Fitting a nanobody to the active-site face of thioredoxin

How does a binder cover exposed hydrophobic side chains while accommodating the charges around them? That is the problem posed by this thioredoxin from Anaerolineales. The target's W32, P34, P35 and M76 offer nonpolar surface, the backbone around its R74 and M76 offers hydrogen bonds, and its D31, K37, R65, R74 and E94 carry charge. All structures here are computed, and the effect of each edit is inferred from predictions rather than measured.

Target sequence: MQTAPINVTNETVETAVLQANLPVLLDFWADWCPPCKMISRWLDKIAPDYANQLIIAKVDVTHDRTVADQFDVRSMPTLLWLVNGKVKYRLVEEFNEAELRTLLDSLLQDNMSTHNE

Starting nanobody: DVQLVESGGGLVQAGGSLRLSCAASGFFEDKDIIYWGRQAPGKGREWVSGIDGEIDMWAYASSVKGRFTISRDNAKNTLYLQMNNLKPEDTALYYCVKGKANGKITGLWDLDFDYWGQGTQVTVSS

A model of the two together, with the target as the first chain:
């Protein structure tokens, strides 16, 4: 009931993202990217409503793109949806709050219907 | 030290294309953040697109995504903006901005903290 987005670095991506036991929404952002920061703020707002259903993880690429390179992310905004450490969807659109909620609800429903681990 | 000179603006019909250039008279550092902004008469400044030269990442405002492409030629110290499928609402003075390496861009439209050009006018007729 309290889960805020976590910050992920090259040192934590293995445990926090790849070995996570919940689906992960991975948000790539930079301080010079206003659309990225807008999405990140919407994610902060909605994260409590998805506690224990998914992990929202943020990667700051302003000064270190090592994680972005690992996931072959070069364009922003980009969100990745991962299940069991594997990228299932690459979401390269800009989203408002309602669109993010619709997206996450759909991804969670799909994951529950087709999950096999 | 760097001077920024934009070019490539002009009058174009809706649906048309233009390619803007931003030439630097000085040296771009690999870490410099360079972006395009625009301002229509009587409206606030709008961030359009940015690119991080050293990291080779790029971003677009939703109003131009899919239509505009930013690119950079470090050998020529030049930033480009390819604008396709232009619309009347794209009419504005377009300018480039260079931020400090490893610095933060404070505020969406704080153009006074580094270098910026005088702009090139793009006018899109219906």
């Amino acid at each position: 009931m309290q889960t805020a987005p976590i910050n992920v670095t090259n040192e934590t991506v293995e445990t926090a993202v790849l070995q996570a036991n919940l689906p992960v929404l991975l948000d790539f952002w930079a301080d010079w990217c206003p659309p990225c920061k807008m999405i990140s703020r919407w994610l902060d707002k909605i994260a409590p409503d998805y506690a224990n259903q998914l992990i929202i993880a943020k990667v700051d690429v302003t000064h270190d793109r090592t994680v972005a390179d690992q996931f072959d992310v070069r364009s922003m905004p980009t969100l990745l949806w991962l299940v069991n450490g594997k990228v299932k969807y690459r979401l390269v659109e800009e989203f408002n709050e309602a669109e993010l909620r619709t997206l996450l609800d759909s991804l969670l429903q799909d994951n529950m219907s087709t999950h096999n681990e | 030290d760097v001077q920024l000179v934009e070019s490539g603006g002009g009058l174009v019909q809706a649906g048309g294309s233009l390619r803007l250039s931003c030439a630097a008279s000085g040296f771009f550092e690999d870490k410099d953040i360079i972006y395009w902004g625009r301002q229509a008469p009587g409206k606030g400044r709008e961030w359009v697109s940015g690119i991080d030269g050293e990291i080779d990442m790029w971003a677009y405002a939703s109003s131009v995504k899919g239509r505009f492409t930013i690119s950079r030629d470090n050998a020529k110290n030049t930033l480009y903006l390819q604008m396709n499928n232009l619309k009347p609402e794209d009419t504005a003075l377009y300018y480039c901005v260079k931020g400090k390496a490893n610095g933060k861009i404070t505020g969406l439209w704080d153009l006074d903290f580094d270098y910026w050009g005088q702009g090139t006018q793009v006018t899109v007729s219906s």

Numbering runs sequentially along each chain, not by an antibody scheme. The binder begins with CDR2 against the target's W32 and R74 to M76, and framework W47 against its P34 and P35. Edits always refer to the binder, and each trial is compared with the baseline, the best design so far.

Trial 1 combines I55D in CDR2 with N102Y, I105V and L108F in CDR3. I55 lies against target H63 and R65, I105 against W32 and L108 against P34, while N102 has no steady partner. The variant is predicted to bind far worse. No reliable pose emerges, so its contacts are unknown. Replacing the nonpolar I55 with a charge may be costly, but the edits cannot be separated.

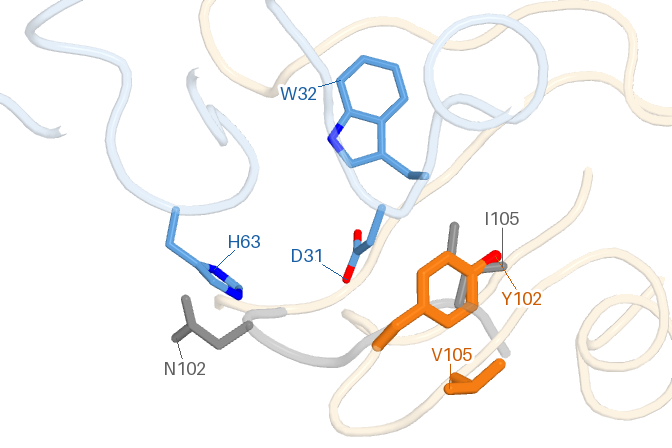
N102Y and I105V overlaid on the baseline pose near target D31, W32 and H63, with old side chains gray, new ones orange and target residues blue. Each close-up shows one of several predicted models, with close polar atoms joined by dashes; a bond that most other predictions lack is treated as absent in the text.

Trial 2 makes D52L, M57Y and I105H. D52 and I105 both touch target W32, and M57, in CDR2, reaches W32, V61, A68, R74 and M76. Predicted affinity decreases sharply, and the binder's placement becomes uncertain. A rigid tyrosine ring may be unable to follow a surface that flexible methionine fits.

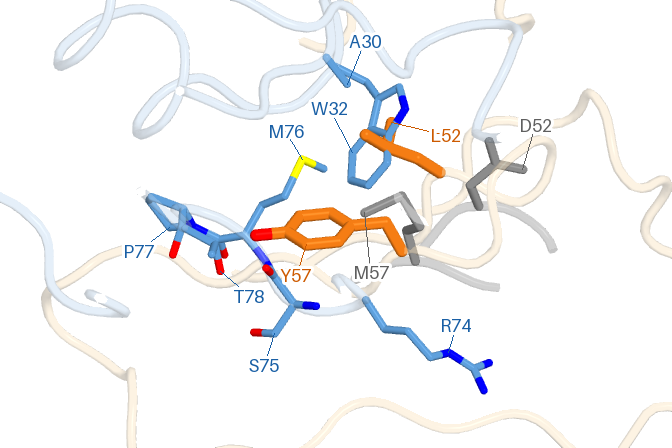
M57Y and D52L overlaid on the baseline pose beside target W32, R74 and M76.

Trial 3 tests G50I, I55W and M57R, all in CDR2. G50 only grazes target W32, whereas I55 rests on H63 and R65 and M57 spans the patch around M76. The calculation strongly disfavors the set and gives no dependable pose. Every edit adds bulk, and R57 would bring positive charge near the target's arginines, so crowding and repulsion are both plausible.

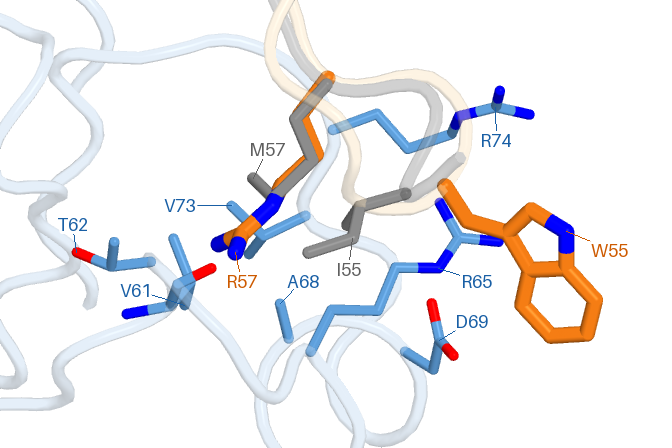
M57R and I55W overlaid on the baseline pose near target V61, R65 and R74.

Trial 4 introduces D56Q, M57E and N102H. D56, in CDR2, forms a salt bridge and a backbone hydrogen bond with target R74, M57 packs alongside, and N102 is free. This design ranks lower, with no trustworthy pose. Although glutamate might seem to suit the nearby arginines, it may be a poor partner for the nonpolar surface that M57 covers.

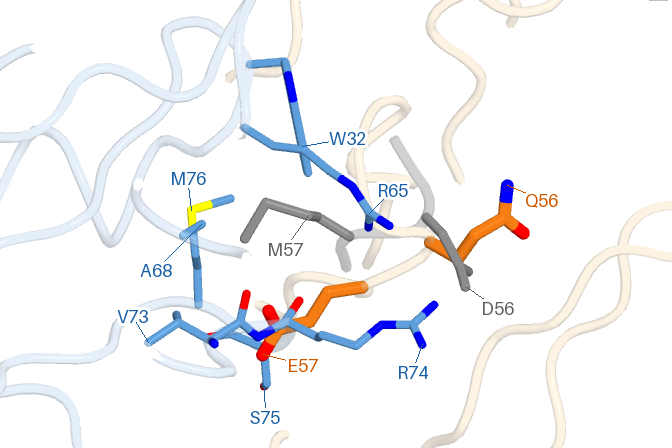
M57E and D56Q overlaid on the baseline pose near target R65, R74 and M76.

Trial 5 brings together G50P, I55F and D56A. The old residues respectively brush target W32, lean on H63 and R65, and pair with R74. A much weaker binder is expected, and the complex cannot be modelled with confidence. Proline restricts the backbone, phenylalanine widens the side chain and alanine removes a charge, any of which could contribute.

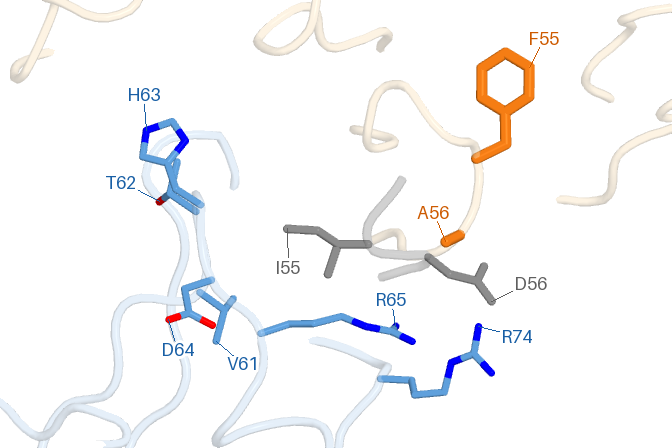
I55F and D56A overlaid on the baseline pose near target H63, R65 and R74.

In trial 6 the edits are M57A, W58Q and N102M. Next to the broad contact made by M57, W58 lies on target R74 and S75 and bonds backbone to backbone with R74 and M76. N102 has no regular contact. The design ranks far lower and finds no convincing pose. Alanine would leave much of the methionine's patch uncovered, a possible cause.

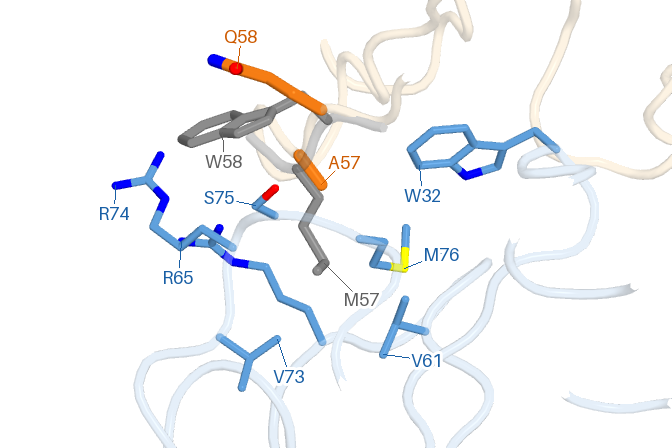
M57A and W58Q overlaid on the baseline pose near target R74, S75 and M76.

Trial 7 pairs I33M in CDR1 with M57V and A59Y in CDR2. All three original residues touch target W32, and A59 also sits against C33 and M76. Predicted affinity decreases steeply, leaving no reliable pose. Tyrosine probably needs more room than the alanine's niche offers, and valine lacks the reach of methionine.

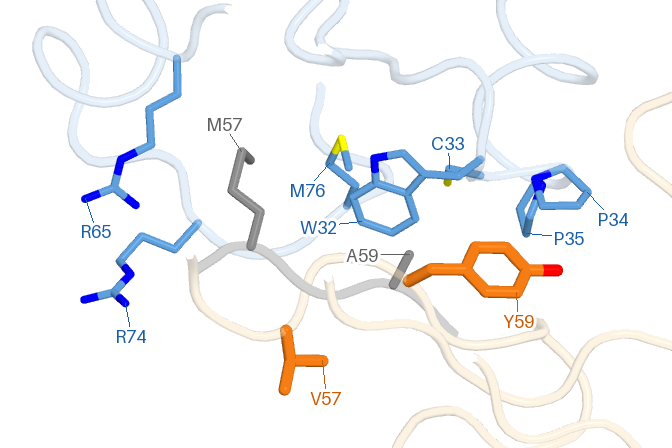
M57V and A59Y overlaid on the baseline pose near target W32, C33 and M76.

Trial 8 makes D56E, W58T and T106Y. D56 holds the salt bridge to target R74, W58 lies along R74 to M76, and T106, in CDR3, has no steady contact. The calculation favors this design, which becomes the baseline with all three edits.

Y106 now packs against target D31 and W32. T58 hydrogen-bonds to the R74 backbone and keeps the backbone pairing with M76, while E56 merely skims R65. Elsewhere, framework K65 gains a bond to the backbone of target P77, and M57 leaves V61. The added aromatic contact may help, and neither the old salt bridge nor the large ring at 58 appears essential.

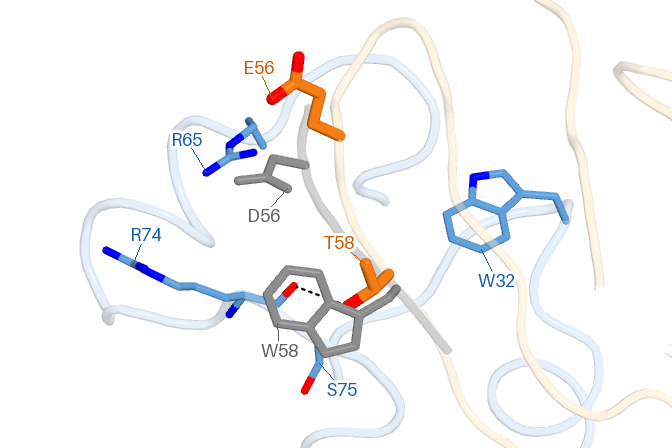
W58T and D56E with target W32, R65, R74 and S75.

Trial 9 tries T58L, A59F and Y106N. T58 bonds to the backbone of target R74 and M76, A59 nestles against W32, C33 and M76, and Y106 covers D31 and W32. The result is expected to be a far weaker binder, with no dependable pose. As in trial 7, a ring at 59 may not fit, though the other edits also remove useful-looking groups.

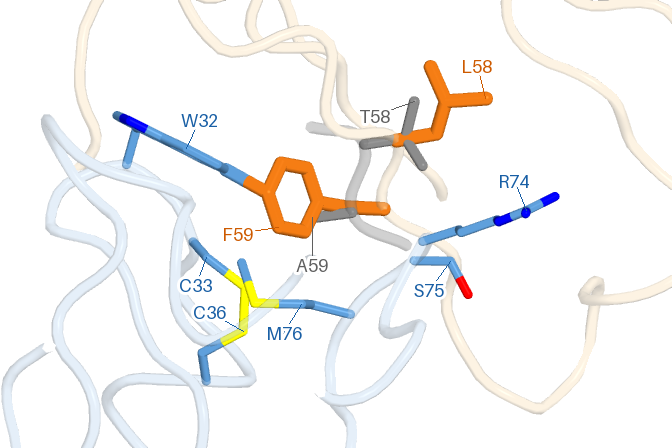
A59F and T58L with target W32, C33, S75 and M76.

Trial 10 consists of M57Y, T58S and Y106W. M57 currently touches target W32, R65, R74 and M76, T58 bonds to the neighboring target backbone, and Y106 rests on D31 and W32. The variant is predicted to bind much worse, and its placement is unresolved. Since the other edits are fairly conservative, suspicion falls again on tyrosine at 57.

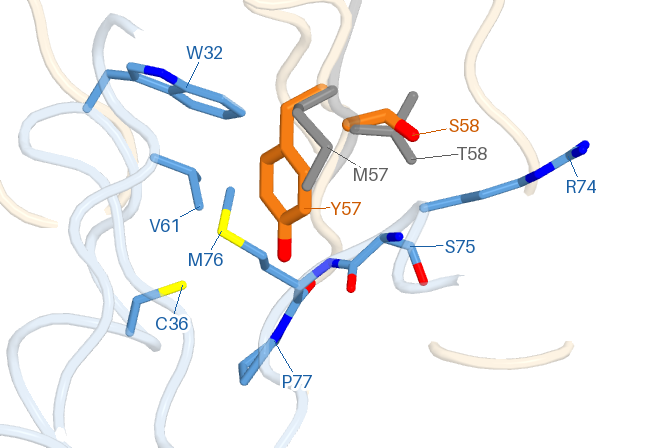
M57Y and T58S overlaid on the baseline pose near target W32, R74 and M76.

Trial 11 joins D52N in CDR2 to G103D, K104G and L111E in CDR3. D52 lies against target W32, G103 brushes D31 and K37, K104 brushes K37, and L111 makes no lasting contact. Predicted affinity increases, and all four edits enter the baseline.

N52 stays on target W32 and adds a hydrogen bond to the T62 backbone, while T58 loses one to the R74 backbone. The new CDR3 residues have no steady partners. A neutral amide may suit the tryptophan's surroundings better than a carboxylate, and a more negative CDR3 may suit target K37, but neither idea is tested alone.

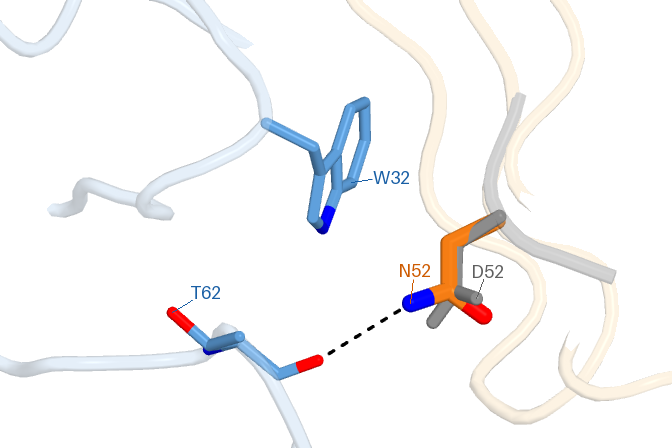
D52N with target W32 and T62.

Trial 12 makes Y35W in CDR1, T58A and I105D. In this baseline neither Y35 nor I105 touches the target steadily, and T58 pairs through its backbone with target R74 and M76. The design ranks higher, so these edits are carried forward.

A58 retains the backbone bond to target M76, which needs no threonine hydroxyl. W35 and D105 remain without steady contacts. I55 gains target V61, and M57 exchanges W32 for S75. CDR2 may have settled differently, but the contacts do not clearly explain the gain.

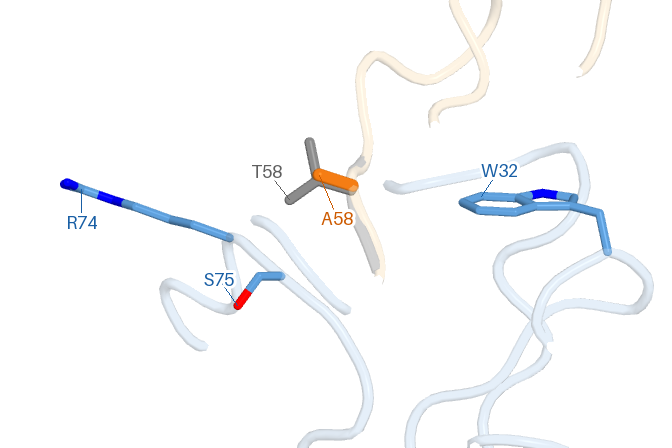
T58A with target W32, R74 and S75.

Trial 13 tests G50Y, N52F and A58D. G50 is marginally in contact with target W32, N52 packs against it, and A58 bonds to the M76 backbone. The set is heavily disfavored by the calculation, and no credible pose results. Two new rings could crowd the target's tryptophan, and aspartate would place a charge beside the paired backbones.

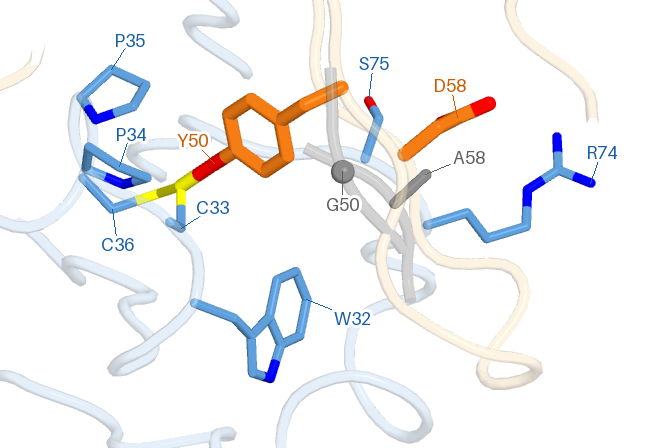
A58D and G50Y with target W32, P34, R74 and S75.

Trial 14 applies E54R, M57I and D103G. In the current baseline, E54 of CDR2 hydrogen-bonds to target H63, M57 touches R65, R74, S75 and M76, and D103 now forms a salt bridge with K37. The variant is predicted to bind worse.

R54 and G103 have no steady partners, and framework S62 loses its bond to target E94. I57 still packs, trading target R74 for V61. The lost polar contacts could account for the decline, so isoleucine is not necessarily responsible.

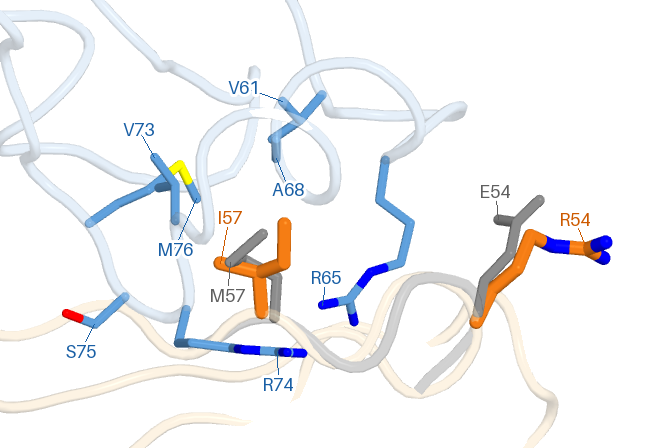
M57I and E54R with target V61, R65, S75 and M76.

Trial 15 combines I33L, G50R, A58P and D103E. I33 rests on target W32, G50 grazes it, A58 bonds to the M76 backbone, and D103 pairs with K37. This design ranks far lower.

L33 stays on target W32, and M57 returns to it. R50 bonds to the W32 backbone and touches P34, while P58 touches S75 and keeps the M76 bond. E103 loses K37. The added contacts do not explain so large a drop, which may reflect a confined arginine, a strained proline or the missing salt bridge.

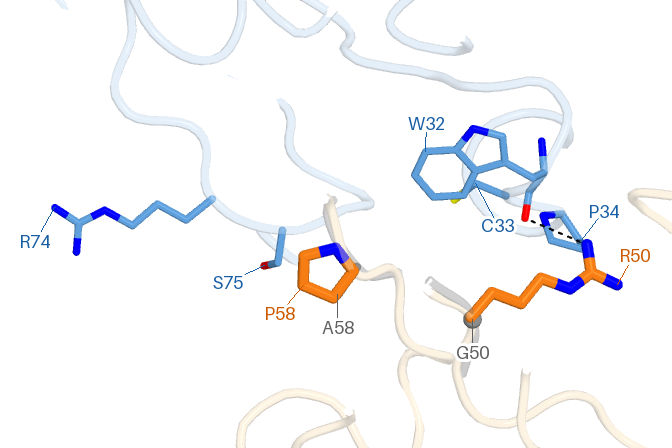
A58P and G50R with target W32, P34, R74 and S75.

Trial 16 makes E56D, M57T and G104T. E56 skims target R65, M57 lies across R65, R74, S75 and M76, and G104 has no steady partner. Predicted affinity decreases.

D56 also just skims target R65, without recovering its original salt bridge, and T104 stays free. T57 touches W32 and M76 and hydrogen-bonds to R65, while I55 loses V61. A short polar side chain may not make up for methionine's wider packing.

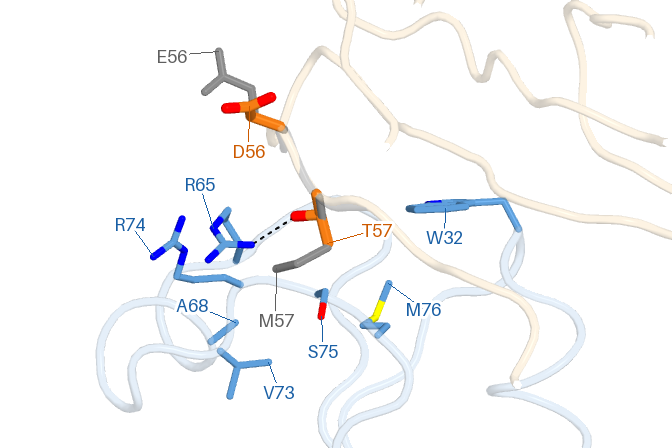
M57T and E56D with target W32, R65, R74 and M76.

Trial 17 introduces I33M with the CDR3 edits K100W, A101L and N102D. I33 touches target W32, K100 forms a salt bridge with D31, and A101 and N102 brush P34. The calculation disfavors the combination.

W100 spreads over target W32, T62 and H63, L101 packs on P34, M33 stays on W32, and D102 is free. M57 regains W32 and I55 loses V61. The extra packing may not repay the loss of the lysine's charge pairing.

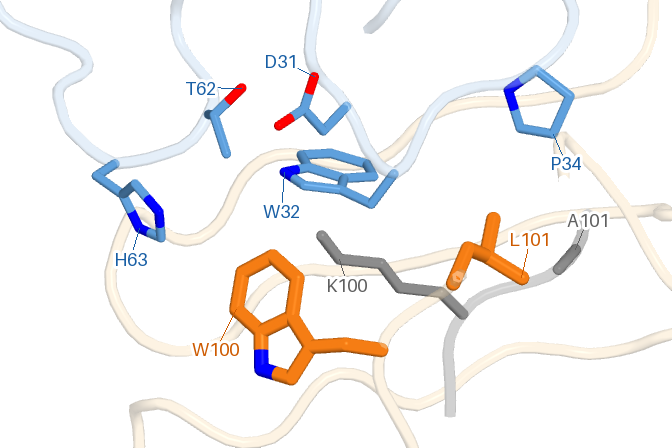
K100W and A101L with target D31, W32, P34, T62 and H63.

The best design overall comes from trial 12 and carries Y35W, D52N, D56E, W58A, G103D, K104G, I105D, T106Y and L111E. It is predicted to bind far better than the start, although confidence in its modelled interface is only moderate.

Final nanobody: DVQLVESGGGLVQAGGSLRLSCAASGFFEDKDIIWWGRQAPGKGREWVSGINGEIEMAAYASSVKGRFTISRDNAKNTLYLQMNNLKPEDTALYYCVKGKANDGDYGLWDEDFDYWGQGTQVTVSS

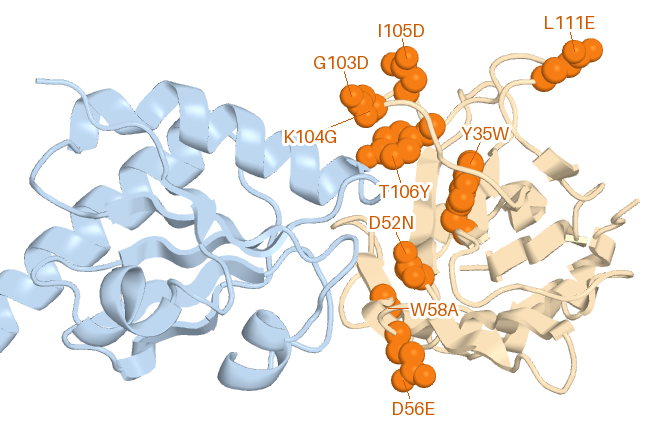
The final complex, with the target pale blue, the binder pale orange and side chains that differ from the start as orange spheres.

Because edits always come in groups, the preference at any one position remains an inference. The predictions favor a compact CDR2 core, with I55 against target V61 and H63 to R65, flexible M57 across R65 and R74 to M76, and small A59 against W32, C33 and M76. Binder positions 58 and 60 pair with the target's M76 through their backbones, and alanine suffices at 58. Binder I33 and the neutral N52 flank target W32, while W47 covers P34 and P35 and Y106 ends up on P34.

Around this core, the favored design provides complementary polar groups: binder K100 for target D31, D103 for K37, E54 for H63, S62 for E94, and K65 for the backbone of P77 and V92. The predictions argue against replacing the binder's G50, I55 or M57, putting aromatic rings at 52 or 59, and giving up its salt bridges to target D31 and K37 for extra packing.